The binder covered a surface of archaeal uS19, a protein of the small ribosomal subunit, formed by its N-terminal loop and a later stretch of short helices and loops. Hydrophobic side chains lay there among charged ones.

Target sequence: MALRELKFYGKSQEELKQMSIKEFAQLVPARQRRSLLKGFSDAQKSFLKKLEKKGNNVKTHCRNMIVIPQLLDRNIMIYSGKEFVPLTITVEMLGHYLGEFVMTRRKVSHNAPGIGATKSSSSISVR

Starting 63-residue minibinder: SRREELEREVRRFLDTAREQGWTPRAIRRIIKRMFDPRMLRIAKRLAREEEEYRFVREILKGI

Co-folded model of the target and the binder:
């Protein structure tokens, strides 16, 4: 659920979804604006088409996809380098790249560090 | 009250960002774009006073 008090430029989700890409581009930083006005890559277009058909849970590698209003309230899976991370698109994400919301740091388990620190034992047991 | 509601929403935002591992850059840009002065003040206070929100101190620098 998105935060109730957060609105993108005071607009409702319906107002945002009715905006054209050109109109929305005026609300984002210049780099993102230039990218949106230039158009989507083939991979980005494919992702958008799949999302239109399936509605949710579409996997993508397009970490450089800019969050546009068409993505609001959708659940997607974004590639994090080794795995796909589920992400629900909310209004605060608009105008950012999808990759900005991908976890790049995992909690390191420090329970039993002695065994983990002696990975030679694990290597030996490969056989 | 409205103040309590704002604080609840700021906490929820920060909790979500922490739990999902959003980049500091994304968190900072969202705060700059979408937090009004009261929400920003709450975020600064939480970062100062509560251990679980200390990660936000660097993010709020210069804001």
């Amino acid at each position: 659920m998105a935060l109730r008090e957060l609105k993108f430029y005071g607009k409702s989700q319906e107002e945002l979804k009715q905006m054209s890409i050109k109109e929305f581009a005026q609300l984002v930083p210049a780099r993102q604006r230039r990218s949106l006005l230039k158009g989507f890559s083939d991979a980005q277009k494919s992702f958008l088409k799949k999302l239109e058909k399936k509605g949710n849970n579409v996997k993508t590698h397009c970490r450089n996809m800019i969050v546009i209003p068409q993505l609001l309230d959708r659940n997607i899976m974004i590639y994090s380098g080794k795995e796909f991370v589920p992400l629900t698109i909310t209004v605060e994400m608009l105008g950012h790249y999808l990759g900005e919301f991908v976890m790049t740091r995992r909690k390191v388990s420090h329970n039993a560090p002695g065994i983990g620190a002696t990975k030679s034992s694990s290597s030996i047991s490969v056989r | 009250s409205r103040r309590e509601e704002l604080e609840r929403e700021v906490r929820r935002f920060l909790d979500t960002a922490r739990e999902q591992g959003w980049t500091p850059r994304a968190i900072r840009r969202i705060i700059k774009r979408m937090f009004d002065p009261r929400m920003l003040r709450i975020a600064k206070r939480l970062a100062r006073e509560e251990e679980e929100y200390r990660f936000v101190r660097e993010i709020l620098k210069g804001i």

All complexes were modelled, so the structures and binding outcomes are predictions rather than measurements. Each trial was built on the current lead and compared with it, and every swap was in the binder.

## Trial 1: Phe13

With tryptophan in place of Phe13, predicted affinity fell sharply. The phenylalanine, in helix 1, had rested against target Leu3. The variant could not be placed reliably, perhaps because the larger ring lacked room.

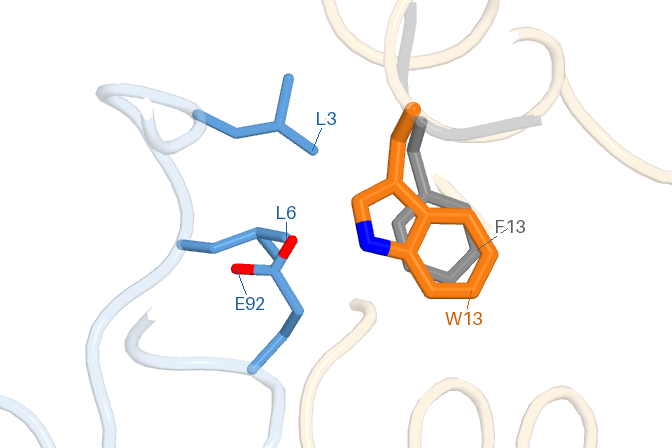
Tryptophan (orange) in place of Phe13 (gray), overlaid on the earlier pose near target Leu3, Leu6 and Glu92 (blue). Here and below, any dashes link polar atoms that lie close in one sampled model; the text goes by what most predictions agree on, which may be fewer bonds.

## Trial 2: Glu9, Gly21 and Leu60

Arginine in place of Glu9, methionine in place of Gly21 and valine in place of Leu60 weakened the modelled interaction. Glu9 had touched target Leu3, loop residue Gly21 had grazed target Val102 and Met103, and Leu60 had made no consistent contact. No dependable pose emerged, and the swaps' effects could not be separated.

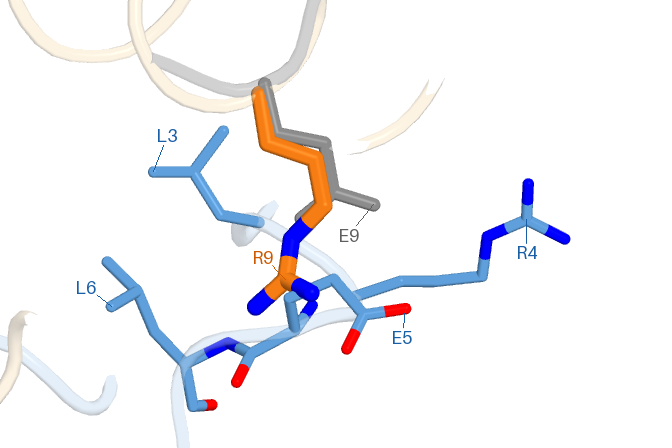
Arginine in place of Glu9, overlaid on the earlier pose near target Arg4 and Glu5.

## Trial 3: Arg12

Predicted affinity was lower with tyrosine in place of Arg12. This helix 1 arginine had only brushed target Met1, Ala2 and Arg4, and the variant's uncertain placement left the loss unexplained.

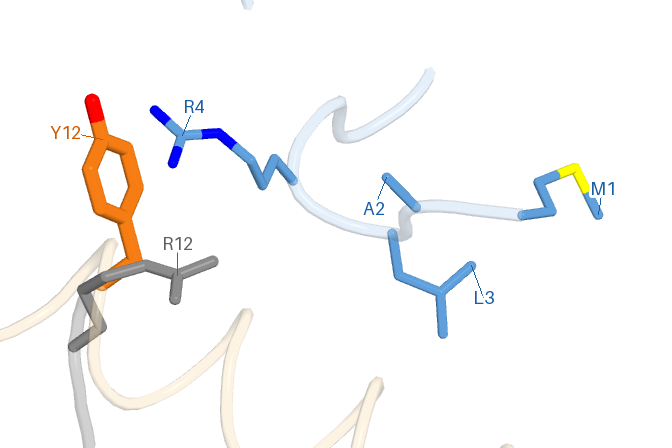
Tyrosine in place of Arg12, with target Met1 to Arg4.

## Trial 4: Ala26

Phenylalanine in place of Ala26 made the modelled interaction much weaker. The alanine, in helix 2, had nestled against target Glu100 and Phe101. No reliable complex resulted, suggesting that the ring crowded a close fit.

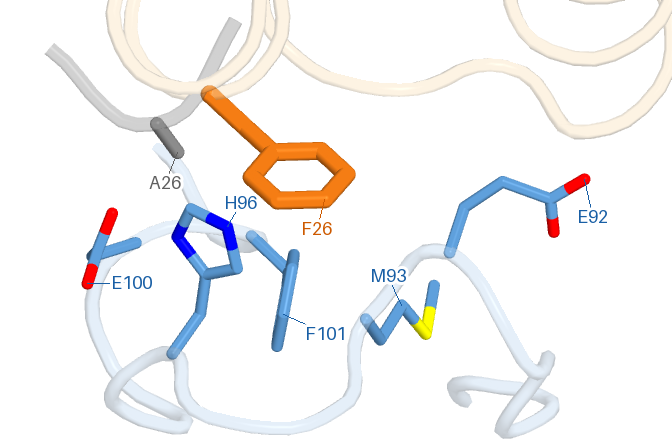
Phenylalanine in place of Ala26, with target His96, Glu100 and Phe101.

## Trial 5: Glu9, Ala26 and Ile30

Combining asparagine in place of Glu9, glycine in place of Ala26 and arginine in place of Ile30 sent predicted affinity steeply down. Ile30 had lain against target Glu92 and Phe101. The new pose was uncertain; glycine may have loosened helix 2, or arginine put charge where a hydrophobic group had fitted.

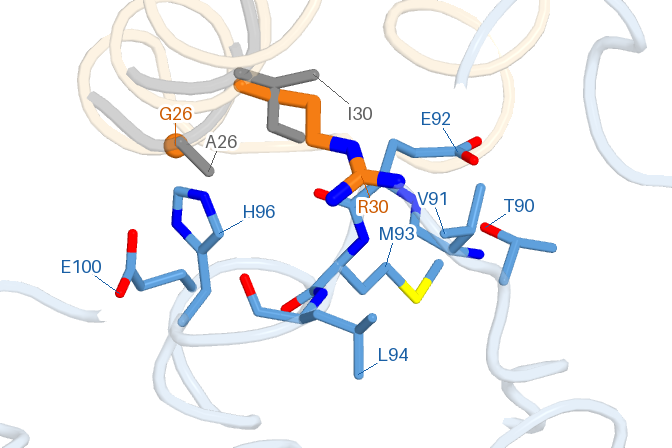
Arginine in place of Ile30 and glycine in place of Ala26, overlaid on the earlier pose near target Glu92 and Glu100.

## Trial 6: Met34

Predicted affinity rose with arginine in place of Met34, and this variant became the current lead. The helix 2 methionine had contacted target Leu6, Lys7, Val91 and Glu92; arginine instead met target Arg4 and Phe8, with a backbone hydrogen bond to Arg4.

The binder also shifted. Its Phe13 moved from target Leu3 to Glu92, its Gln20 gained a hydrogen bond to the target Thr88 backbone, and its Thr23 lost a backbone-to-backbone bond with target Glu100. The benefit may have come from this whole rearrangement.

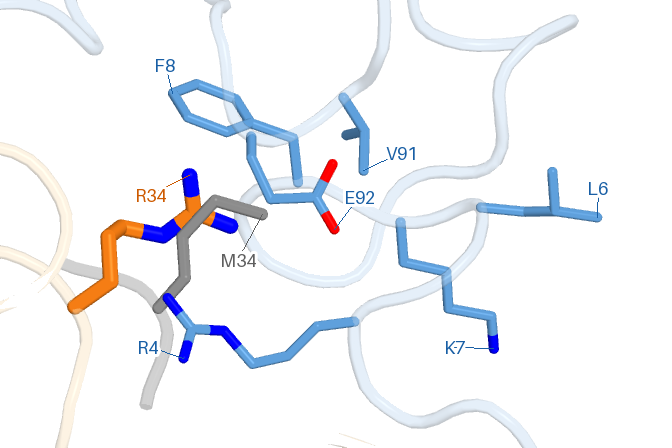
Arginine in place of Met34, with target Arg4, Phe8 and Glu92.

## Trial 7: Thr23

Asparagine in place of Thr23 left predicted affinity essentially unchanged, and threonine stayed. This loop residue had touched target Phe101, Val102 and Met103, bonding through its side chain to the Glu100 backbone and through its backbone to that of Phe101. Asparagine gave up Glu100 and Val102 but held Phe101 and Met103, apparently enough.

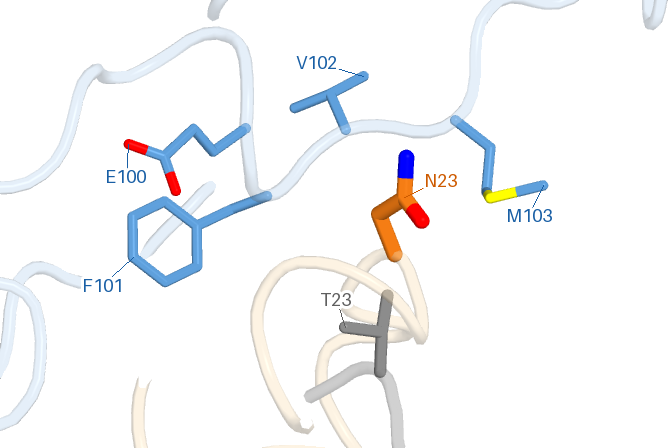
Asparagine in place of Thr23, with target Glu100 to Met103.

## Trial 8: Thr23

The modelled interaction got weaker with serine in place of Thr23. Serine kept target Glu100 and Met103 but lost Val102 and Phe101, including the backbone pairing. Binder Arg33 also lost a hydrogen bond to target His96, although binder Arg34 gained one to the target Glu92 backbone. Comparison with asparagine suggested that holding Phe101 mattered more than bonding to Glu100.

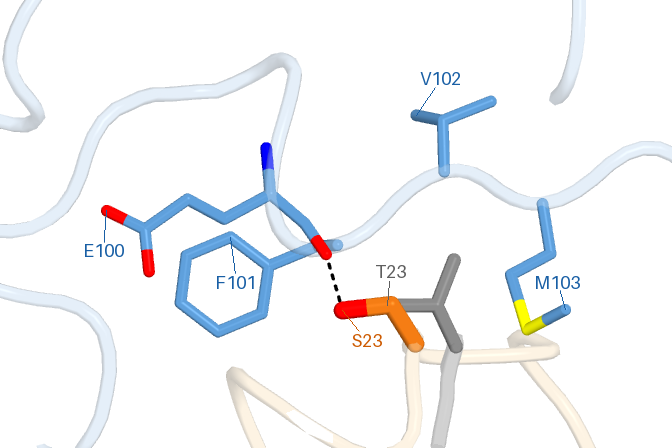
Serine in place of Thr23, with target Glu100 to Met103.

## Trial 9: Arg8, Glu9 and Phe35

Glutamine in place of Arg8, aspartate in place of Glu9 and tyrosine in place of Phe35 made the modelled interaction much stronger, and all were carried forward. Asp9 preserved the salt bridge that Glu9 by then made with target Arg4 and added contact with Leu6. Gln8 skimmed the target's N-terminus, whereas Tyr35 lost the phenylalanine's faint contact with Arg4.

Binder Arg12 also settled against target Leu3 and Leu6, and binder Arg34 against target Tyr9. A closer fit along the N-terminal loop seemed likely, though this trial singled out no swap.

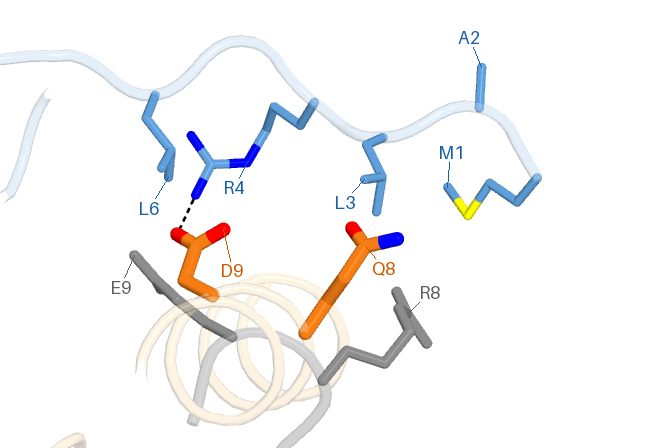
Aspartate in place of Glu9 and glutamine in place of Arg8, with target Leu3, Arg4 and Leu6.

## Trial 10: Phe13

Leucine in place of Phe13 gave higher predicted affinity and a new current lead. Both side chains lay against target Glu92, so the contacts did not explain the gain. The smaller, more flexible leucine may have fitted more comfortably.

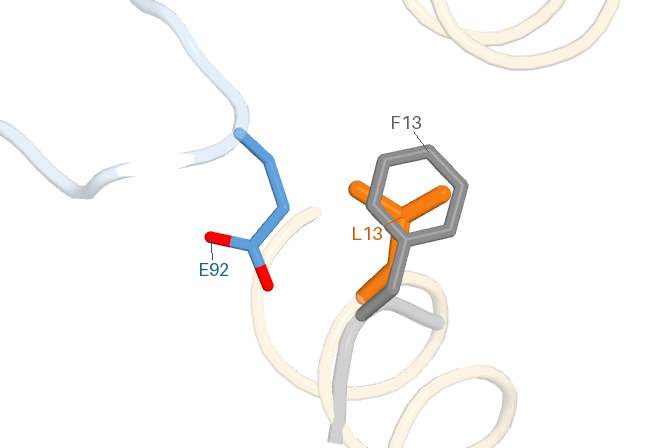
Leucine in place of Phe13, with target Glu92.

## Trial 11: Gln20, Ala26 and Arg33

Predicted affinity was far lower with asparagine in place of Gln20, asparagine in place of Ala26 and histidine in place of Arg33. Gln20 had reached the target Thr88 backbone, while Arg33, in helix 2, had touched target Pro29 and hydrogen-bonded to His96 and the Gly95 backbone. No trustworthy pose remained. Shorter reach at positions 20 and 33, or crowding at 26, could have been responsible.

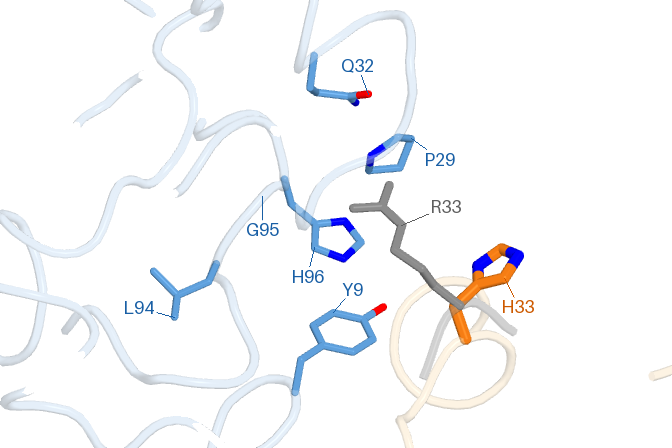
Histidine in place of Arg33, overlaid on the earlier pose near target Pro29, Gly95 and His96.

## Trial 12: Glu5, Arg29 and Ile30

Arginine in place of Glu5, alanine in place of Arg29 and valine in place of Ile30 greatly weakened the modelled interaction. Binder Glu5's salt bridge with target Arg4 gave way to neighbouring positive charges, and binder Arg29's bridge with target Glu100 vanished. Val30 still touched target His96 and Phe101, but binder Thr23 lost Phe101. Broken charge pairing was a plausible, unisolated cause.

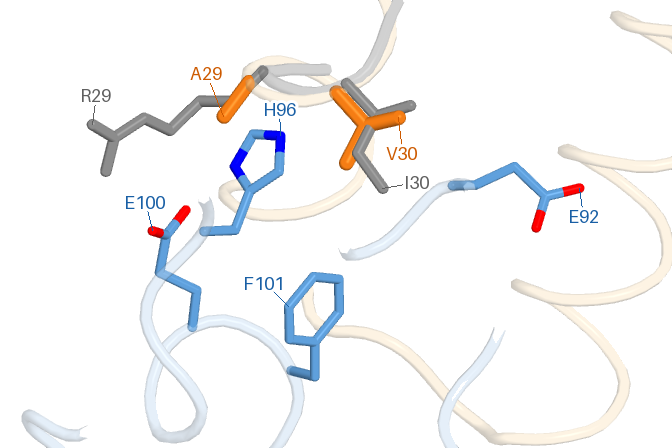
Valine in place of Ile30 and alanine in place of Arg29, with target His96, Glu100 and Phe101.

## Trial 13: Leu13

With valine in place of Leu13, predicted affinity fell a long way. Valine still touched target Glu92, but binder Glu5 lost its salt bridge with target Arg4. Shorter and less suited to helices than leucine, valine may have altered how helix 1 sat.

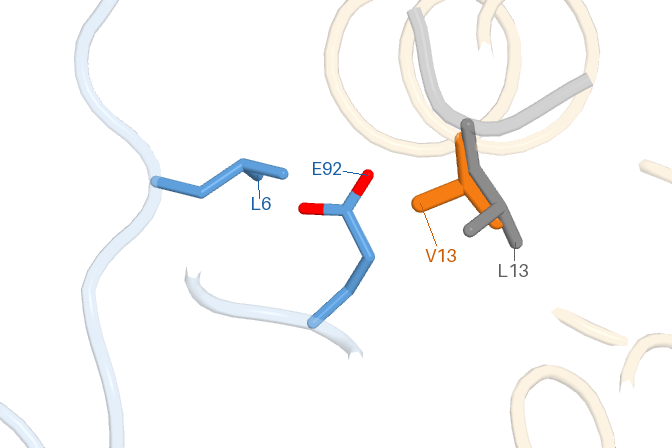
Valine in place of Leu13, with target Leu6 and Glu92.

## Trial 14: Gly21, Arg29 and Arg33

The modelled interaction was far weaker with histidine in place of Gly21, phenylalanine in place of Arg29 and glutamine in place of Arg33. Gly21 had only grazed target Phe101, whereas the arginines had engaged target Glu100, Gly95 and His96. Losing those polar links may have mattered, but the pose was too uncertain to tell.

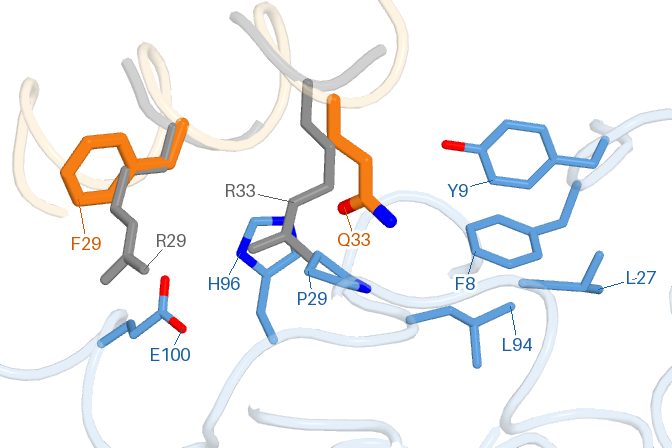
Glutamine in place of Arg33 and phenylalanine in place of Arg29, overlaid on the earlier pose near target His96 and Glu100.

## Trial 15: Arg33

Valine in place of Arg33 lowered predicted affinity markedly. Contacts with target Pro29, Gly95 and His96 disappeared, as did binder Thr23's backbone bond to target Phe101. The site appeared to need arginine's length and hydrogen-bond donors.

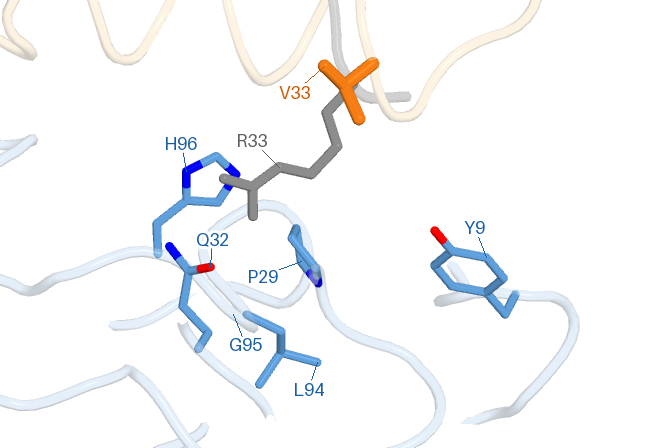
Valine in place of Arg33, with target Pro29, Gly95 and His96.

## Trial 16: Asp9

Predicted affinity was much lower with glutamate in place of Asp9. Despite its identical charge, glutamate held neither target Arg4 nor Leu6. Binder Arg12 lost its hydrogen bond to the Arg4 backbone and paired with target Glu92. The shorter acid apparently suited this geometry, implying that it had contributed in trial 9.

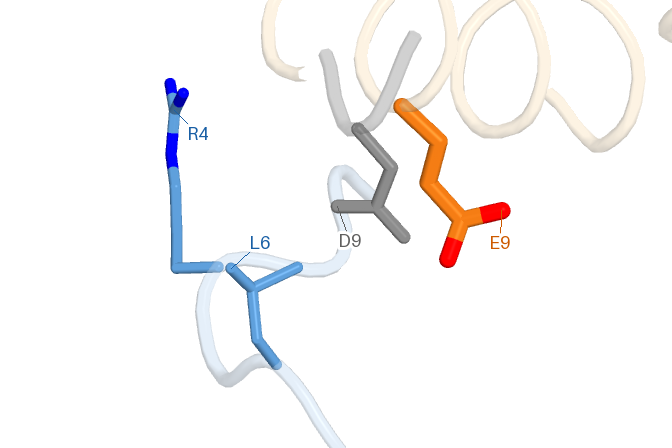
Glutamate in place of Asp9, with target Arg4 and Leu6.

## The final design and its target

The best design came from trial 10 and carried the Gln8, Asp9, Leu13, Arg34 and Tyr35 swaps. Its interface was confidently modelled, and its predicted affinity was far higher than at the start.

Final sequence: SRREELEQDVRRLLDTAREQGWTPRAIRRIIKRRYDPRMLRIAKRLAREEEEYRFVREILKGI

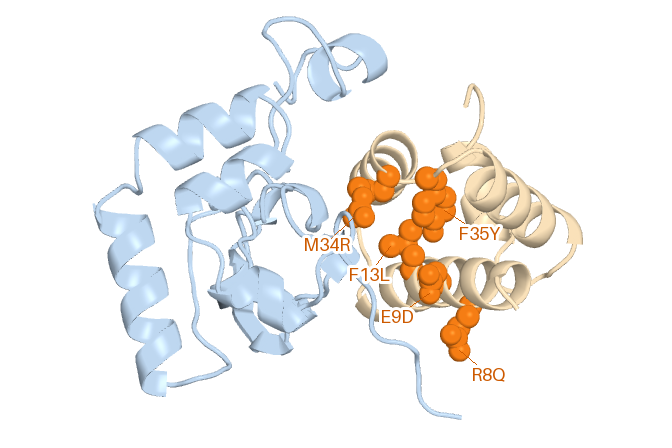
The final complex, with the target pale blue, the binder pale orange and changed side chains as orange spheres.

Along the target's N-terminal loop, the predictions favored acids facing Arg4, specifically binder Glu5 and the short Asp9. Binder Arg12 lay across target Leu3 and Leu6, and binder Arg34 against target Phe8 and Tyr9. Beside target Glu92, a medium-sized hydrophobic leucine was preferred at binder position 13.

Around target Phe101, they favored a small residue at binder position 26 and threonine or asparagine at 23 to keep the backbone pairing, with arginine at 33 reaching target Gly95 and His96. Binder Gln20, Arg29 and Ile30 also carried contacts but were never changed alone, and Trp22, against target Met93 and Phe101, was untested.

The predictions argued against tryptophan or valine at binder position 13, tyrosine at 12, serine at 23, a bulky ring at 26, valine at 33 and lengthening the acid at 9.